The binder covers a strongly basic face of the target, where two helices flank a loop rich in lysine and tyrosine side chains offer aromatic surface nearby. The target is a VapC family toxin from a type II toxin-antitoxin system of Methanosarcinales, and the sequence used may be one domain of it.

Target sequence: MILLDNTALSAFAHIDRLDIPSKLFGETFISESVYYEGILKAKKSERVDRIINCIKEGLIKITAHITL

The binder is an antibody Fv, with residues numbered sequentially along each chain.

Starting design, heavy and light chains: VH: QVQLLQGGAGLLKPSETLSLTCAVYGGDLLGSLWSWIRQPPGKGLEWIGEINDFGFKAYNPSLESRISISVDTSKNQVFLRVRFVTAADTAVYFCSGYYSDDDSPKLNQIWGQGTMVTVSS VL: DIVMTQSPLSLPVTPGEPASISCRSSQSLLNEYGENQLVWYLQKPGQAPHLLIYLASNLDSGVPGRFSGSGSGTDFTLKISRVEVEDVGVYYCMQSLQDPDTFGQGTKLEIK

A model of the two together, with the target as the first chain:
């Protein structure tokens, strides 16, 4: 399992490869702060849509923990 | 469907504290972003600040010393407080939100109806 | 703060004719992914603003196809190919690249 930071989350979302972290490391998490910075502050975009879709399908999970 | 309903006092005296509410219906606050925007009569729009239901927030630096934005997830409500109001704070105050529907990844934007706030001289 | 400057501030139009609104930012609105963090709003009389265009050129759901957005970096344009009576109101551009979000002054579109 892995905790993605904003840079990694956004980079995988940009190239449409949010499948990679879960394939390599299993359960994939982002912190509540990364969700705010990477998704909500970015507002509408295809990149954000991809992240939201992965969260809704359970590929990425939001956690209050900063470290795993 | 998500709906935003605004409440709070609309007539204030100088130096009082403005308190506004924005009630969110028909949606999950988790992961949503809510904003306050104001518009003086006959003038343009000014962003006040934003908050999500995890408590992450940002304020317009021009107002930061006088404002607070908060969320109460148990009541599905977002709040704005503006301390030490003057006539310059007379405006229509809007709440606005970005959220996603259960069946779509797309963020949608919705606005409240606006609350007219008048600060008397 | 990023300053947003709109022109014209008043735009009288005959129905059926095109309209064009300019928005200029004091610095580039491109993010690191090549996306322009620029939105267009319409505020109809007596209403809250509503989103028309996001990322400079993408129409929001339900927005009529006669609306279009273009531009990149610091110069942006909203166009209406044929103005309808229901298009009256004040048009705002807004940047969301950095806090605080800032708006242009507004362009009042009205029927002459």

In the starting model, the heavy chain lay over target residues Y35, Y36 and L40 and reached K56, while the light chain faced S10, R47 and the K43-K44-S45 loop. Acidic binder residues met several of the basic ones: heavy E50 and light D99 paired with K41, light D101 with K43, light D60 with K44 and light E35 with R47. These structures and binding effects were all computed; none was measured.

The first design combined heavy F54Y/Y98R with light D101Y, and was expected to lower affinity for the target by a wide margin. The parent sequence stayed as it was. There, heavy F54 in CDR-H2 packed on target E32, Y35 and I62, heavy Y98 in CDR-H3 packed on K43, and light D101 in CDR-L3 formed a salt bridge with K43. The variant could not be placed reliably, so its new contacts are unknown. One plausible reason is charge: the mutations removed an acid near K43 and added a base.

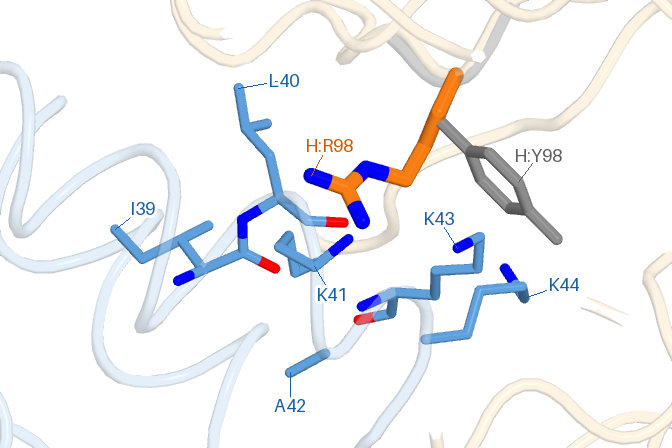
Heavy Y98R laid onto the earlier design's pose near target residues K43 and K44, with the old side chain in gray, the new one in orange and the target's residues in blue. Each close-up shows one of several predicted models, with close polar atoms joined by dashes; some don't hold up in repeat predictions, and the text doesn't count them.

The next design joined heavy F54A with light Y33F/Y54V. The variant showed much reduced predicted binding to the target, and the parent sequence was kept. Heavy F54 had packed on E32, Y35 and I62; light Y33 in CDR-L1 on S10, H14 and R47; and light Y54, a framework residue, on K44. No dependable model of the new interface emerged. Alanine and valine are smaller than the aromatic residues they replaced, so lost packing surface may have contributed, but the three mutations cannot be separated.

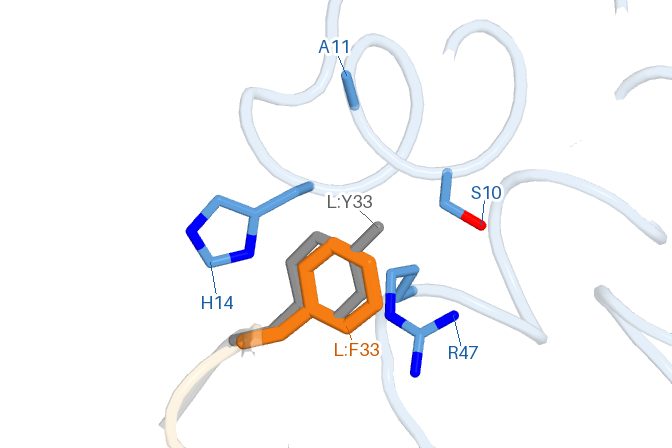
Light Y33F laid onto the earlier design's pose, beside target residues S10, H14 and R47.

Two glycines came next, heavy S32G/S100G. With them in place, the target was predicted to be engaged about as well as by the parent sequence, which was not replaced. Heavy S32 in CDR-H1 had only grazed L40, and glycine did the same. Heavy S100 in CDR-H3 gave up its hydrogen bond to K56, leaving a slight touch, and heavy P105 no longer packed on D49. The hydrogen bond to K56 was probably worth little on its own.

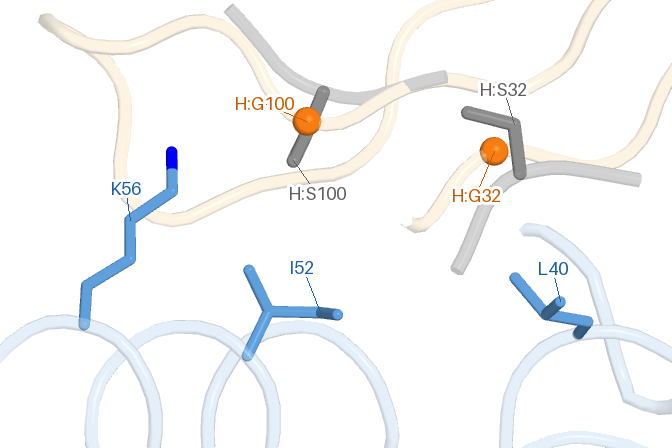
Heavy S32G and S100G, shown with target residues L40, I52 and K56.

Heavy F56Y/L107A followed. It seemed, by prediction, inconsequential for binding, and the parent sequence carried on. Y56 in CDR-H2 still packed on E32 and Y36 but not on S33. In CDR-H3, L107 had packed on K43, V48 and I52; A107 lost that packing, yet its backbone kept the hydrogen bond to K44 and added one to D49. Heavy D53 also gained contact with Y35, while S104 and P105 lost contacts. The retained backbone bonding may have helped offset the smaller side chain.

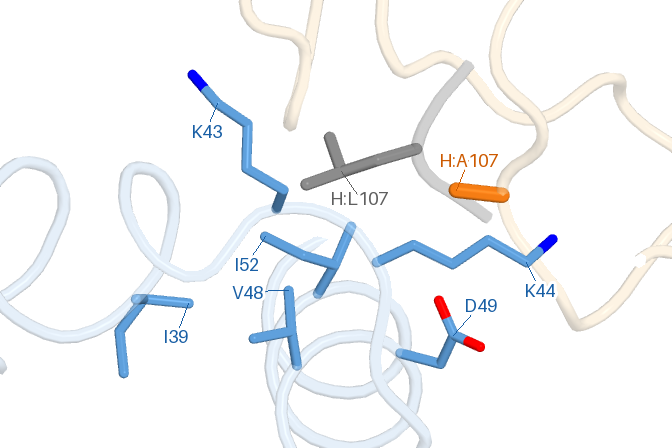
Heavy L107A, with target residues K43, K44, V48, D49 and I52 among those drawn.

Heavy S32Y with light Y33R was expected to lower affinity for the target greatly, so neither mutation was carried forward. The parent's heavy S32 made little contact, whereas its light Y33 packed on S10, H14 and R47. The altered complex did not resolve into a trustworthy arrangement. Arginine at light 33 would put a positive charge near R47, a likely source of repulsion, though the bulkier heavy Y32 may have mattered too.

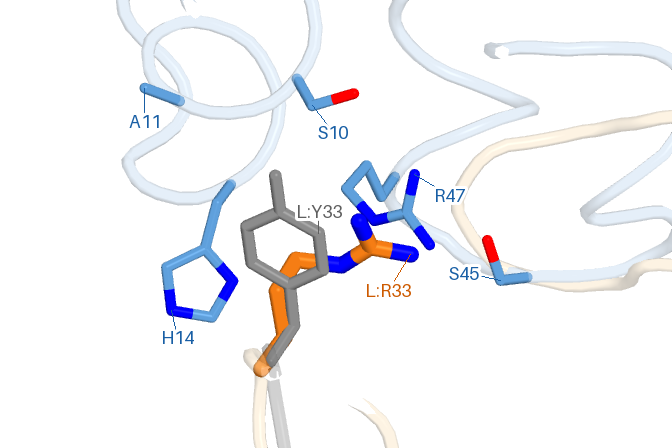
Light Y33R laid onto the earlier design's pose, near target residues S10, H14 and R47.

The heavy F54Y/F56R variant showed essentially unchanged predicted binding to the target, and the parent sequence remained in use. Y54 kept the packing of F54 on E32, Y35 and I62. R56 packed only on Y36, where F56 had also covered E32 and S33. Heavy D53 gained a hydrogen bond and packing with Y35, and light Y33 gained a hydrogen bond to N6, while P105 lost its packing on D49. The similar aromatic surface of tyrosine probably explains why the contacts at 54 survived.

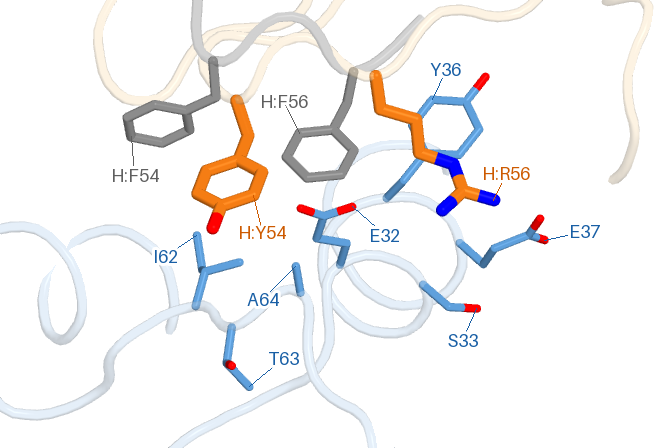
Heavy F54Y and F56R at target residues E32, S33, Y36 and I62, with the old binder laid onto the new pose.

With heavy G31R/E50R in place, the target was predicted to be engaged worse than by the parent sequence, which was retained. R31 in CDR-H1 preserved the backbone hydrogen bond to Y35 and added packing on that residue. R50 in CDR-H2 kept a hydrogen bond to Y36, but the salt bridge between E50 and K41 gave way to two positive charges close together. That charge reversal is the likeliest explanation, although P105 also lost its packing on D49.

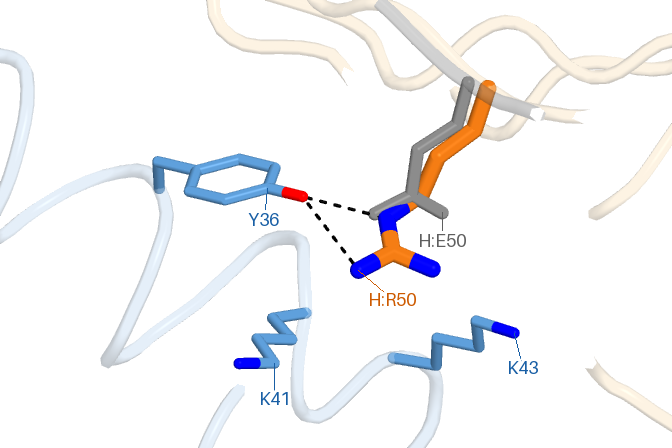
Heavy E50R beside target residues Y36, K41 and K43.

Heavy L33W was then tried with light E35L/Q37I. The set seemed strongly unfavorable to binding in the predictions, and the parent sequence was unchanged. Heavy L33 in CDR-H1 had packed on Y36 and L40, light E35 in CDR-L1 had paired with R47, and light Q37 had lightly approached A42. The model gave no settled interface for the variant. Replacing E35 with leucine removed the negative charge facing R47, which may have hurt, but the larger W33 is not excluded as a cause.

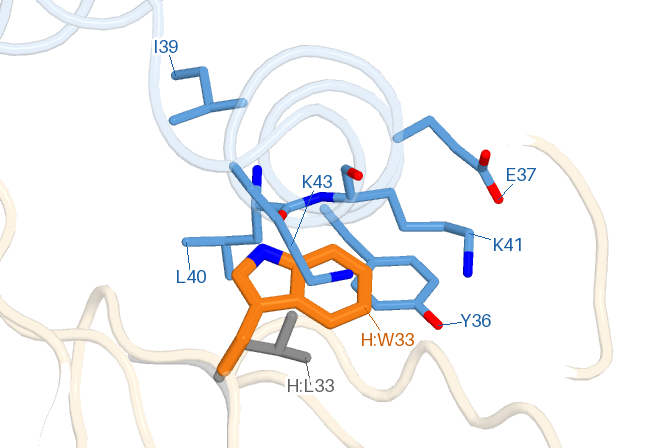
Heavy L33W laid onto the earlier design's pose, near target residues Y36, L40, K41 and K43.

Three heavy-chain mutations, N52Y/F56A/P105W, were expected to leave affinity for the target intact, and none was adopted. Y52 still packed on Y36 and L40, A56 lost steady contact, and W105 packed on N53 but no longer on D49 or I52. Elsewhere, D28 formed a salt bridge with K56 and D53 engaged Y35, while F54 lost its packing on E32 and I62 and S104 its backbone hydrogen bond to K56. The gains may have balanced the losses.

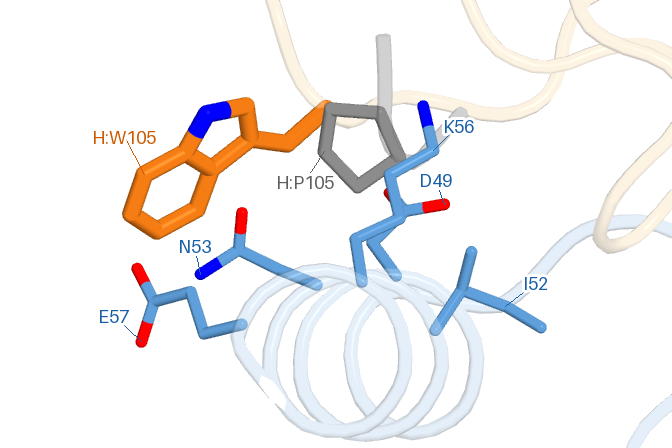
Heavy P105W, with target residues D49, I52, N53 and K56 among those drawn.

The heavy D53A/S104G variant showed unchanged predicted binding to the target, leaving the parent sequence in place. Heavy D53 had no steady target contact in this parent, and neither did A53. S104 lost its backbone hydrogen bond to K56 and G104 only brushed that lysine, while L33 gained packing on K43. Removing a side chain that was not in use at 53 probably cost little.

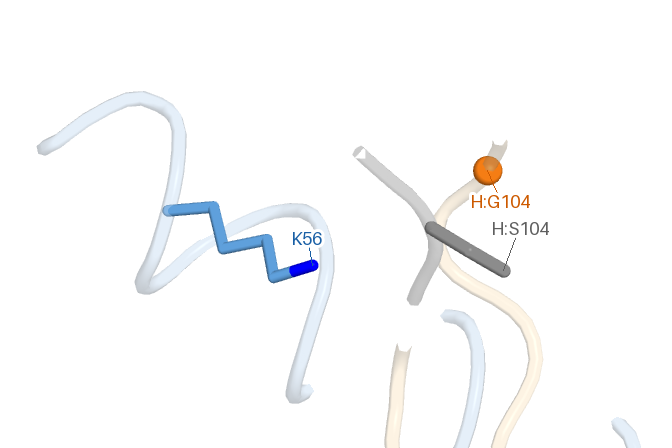
Heavy S104G beside target residue K56.

With heavy W34L/N52S in place, the target was predicted to be engaged as well as by the parent sequence, and the parent was kept. Position 34, in CDR-H1, made no steady target contact with either residue. At 52, serine kept the packing on Y36 but lost that on L40. The smaller side chain likely accounts for the reduced reach, which did not translate into a predicted penalty.

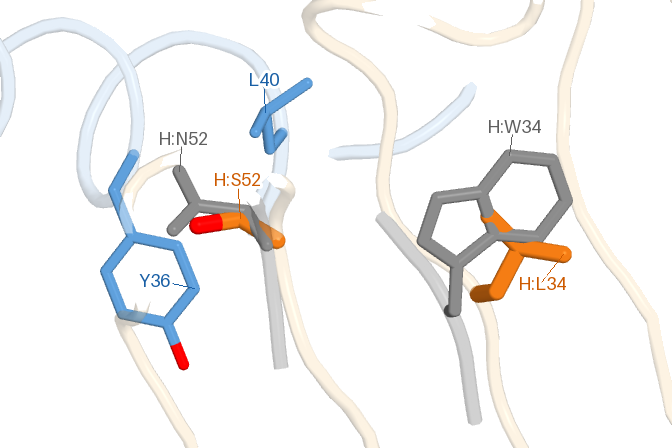
Heavy W34L and N52S, shown with target residues Y36 and L40.

Heavy N108H with light L55F seemed, by prediction, unfavorable to binding, and the parent sequence was left alone. H108 in CDR-H3 lost the faint contact N108 had made with K44. F55 in CDR-L2 packed on S45 just as L55 had, and heavy L33 even gained packing on K43. These contacts do not explain the decline.

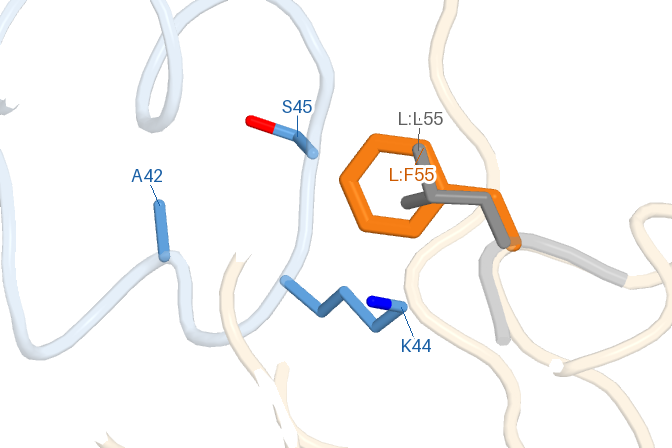
Light L55F, with target residues A42, K44 and S45.

Heavy F56Q/N108G was expected to raise affinity for the target, and both mutations entered the parent sequence. The side chain of Q56 formed a hydrogen bond to the backbone of E32 and packed on E32 and Y36. G108 made no steady contact. L33 now packed on K43 and D53 engaged Y35, while D101 and S104 lost backbone hydrogen bonds to K56 and P105 its packing on D49. The polar Q56 may have suited this edge better than phenylalanine, but its effect was not isolated from that of G108.

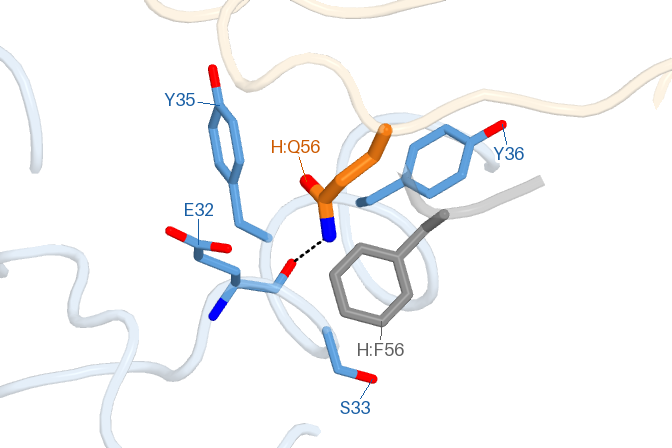
Heavy F56Q beside target residues E32, S33, Y35 and Y36.

Built on that parent, the heavy G31Y/N52S variant showed improved predicted binding to the target, and it became the new parent sequence. Y31 kept the backbone hydrogen bond to Y35 and packed on Y35, I52, I55 and K56, replacing some contacts lost by L30. S52 packed on Y36, whereas N52 had packed on L40; Q56 no longer packed on E32. The added aromatic surface at 31 is a reasonable explanation, although the two mutations were tested together.

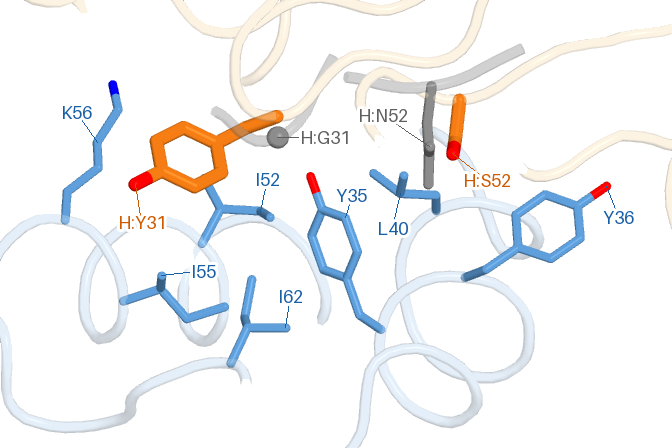
Heavy G31Y and N52S, with target residues Y35, Y36, L40, I52, I55 and K56 among those drawn.

With heavy D53F and light L55F in place, the target was predicted to be engaged far worse than by the parent sequence, which stood. D53 had made a hydrogen bond to Y35 and packed on it; F53 made no steady contact. F55 again packed on S45. S52 lost its packing on Y36 and D102 its salt bridge with K56, though Q56 regained packing on E32. Losing the polar contact at Y35 may have contributed to the drop.

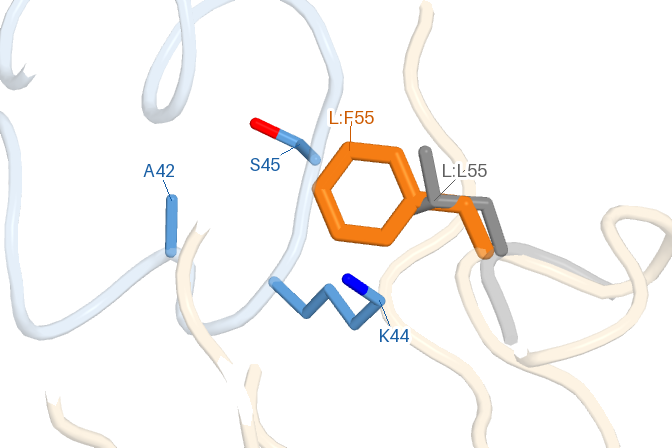
Light L55F beside target residues A42, K44 and S45.

A light-chain set, Y33Q/D60Y/D101E, seemed favorable to binding in the predictions, and all three mutations were carried forward. Q33 kept the packing on S10 and R47 and exchanged hydrogen bonds to N6 and S10 for one to R47. In CDR-L2, Y60 packed on K44 in place of D60's salt bridge, while E101 preserved the salt bridge with K43. E35 gained packing on R47 and Q37 on A42; L51 lost its packing on K44. An uncharged polar side chain probably suited the space beside R47, but the set was not dissected.

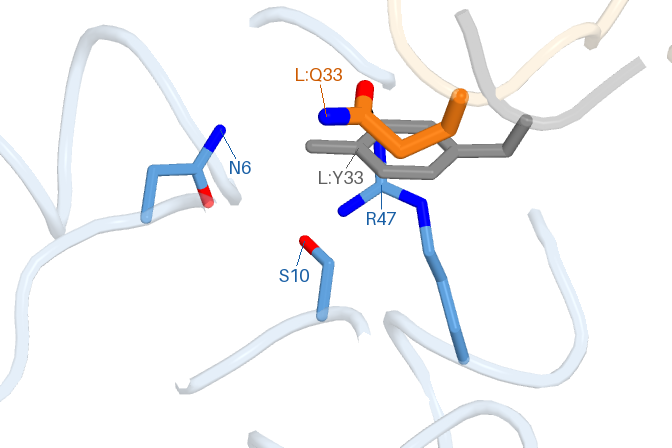
Light Y33Q near target residues N6, S10 and R47.

Heavy Y31D/S32M with light Q37F was expected to lower affinity for the target severely, and the parent sequence was kept. Y31 had packed on Y35, I52, I55 and K56, S32 had made only marginal contact, and light Q37 had packed on A42. No reliable arrangement of the variant was obtained. Aspartate could not replace the aromatic surface of Y31, a probable loss, but the other two mutations may share responsibility.

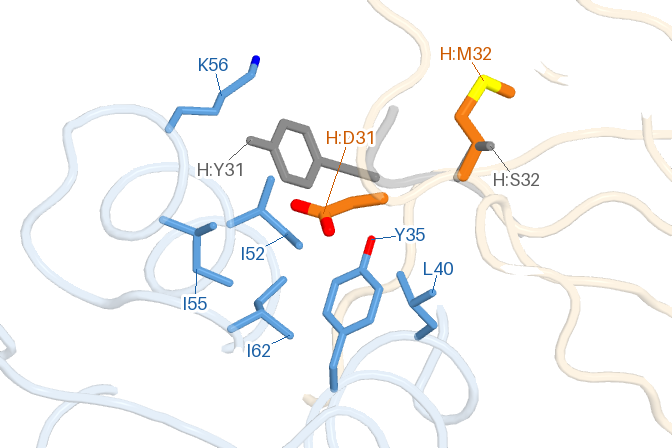
Heavy Y31D and S32M laid onto the earlier design's pose, with target residues Y35, L40, I52, I55 and K56 among those drawn.

The heavy F54I/S100D and light Y54H variant showed reduced predicted binding to the target, so its mutations were set aside. I54 kept packing on E32 and Y35 but lost I62. D100 formed salt bridges with K44 and K56, and light H54 exchanged packing on K44 for a hydrogen bond to the backbone of K43. Heavy E50 lost its salt bridge with K43, and Y98 its packing on K44. The smaller, non-aromatic I54 may have filled its site less well; the new salt bridges evidently did not compensate.

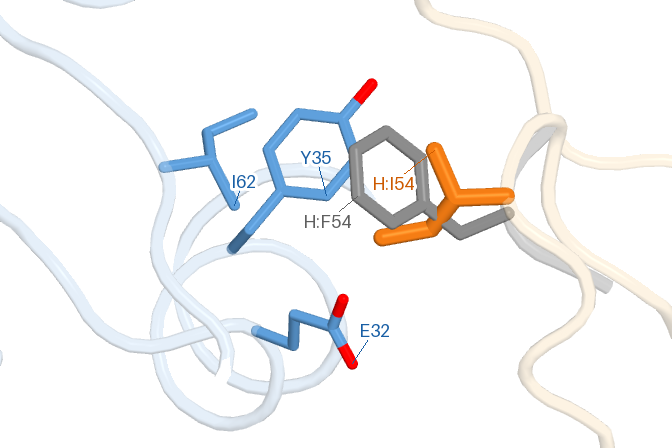
Heavy F54I beside target residues E32, Y35 and I62.

The best design overall carried heavy G31Y/N52S/F56Q/N108G and light Y33Q/D60Y/D101E, and was predicted to bind far better than the starting design.

Final design, heavy and light chains: VH: QVQLLQGGAGLLKPSETLSLTCAVYGGDLLYSLWSWIRQPPGKGLEWIGEISDFGQKAYNPSLESRISISVDTSKNQVFLRVRFVTAADTAVYFCSGYYSDDDSPKLGQIWGQGTMVTVSS VL: DIVMTQSPLSLPVTPGEPASISCRSSQSLLNEQGENQLVWYLQKPGQAPHLLIYLASNLYSGVPGRFSGSGSGTDFTLKISRVEVEDVGVYYCMQSLQDPETFGQGTKLEIK

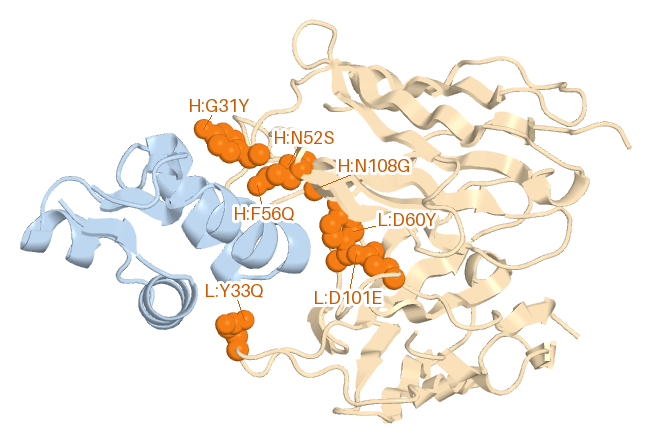
The whole final complex, with the target in pale blue, the binder in pale orange and the side chains that differ from the start as orange spheres.

For this target, the predictions favor acidic side chains facing the lysines and R47. Heavy E50 paired with K41 and K43, light D99 with K41, light E101 with K43 and light E35 with R47. Arginine at heavy 50 brought a predicted loss, and arginine at heavy 98 or light 33 appeared only in designs that fared far worse, so added positive charge is best avoided here. More acid is not always the answer, though: light Y60 replaced a salt bridge within an improved set, and heavy D100 gained two within a weaker one.

Around Y35, the predictions favor a large aromatic residue at heavy 31 and aspartate at heavy 53 once it reaches that tyrosine. Heavy 54 seems to want an aromatic side chain: tyrosine kept phenylalanine's contacts in one neutral design, while alanine and isoleucine appeared only in losing combinations. Heavy 56 tolerated several residues, with glutamine part of an improved pair; serine at heavy 52 was also acceptable. On the light chain, glutamine at 33 suits the site beside S10 and R47, and leucine at 55 is the safer choice, since phenylalanine kept its contact but featured in two weaker designs. Because mutations were tested in groups, these preferences are leads to test singly, not settled rules.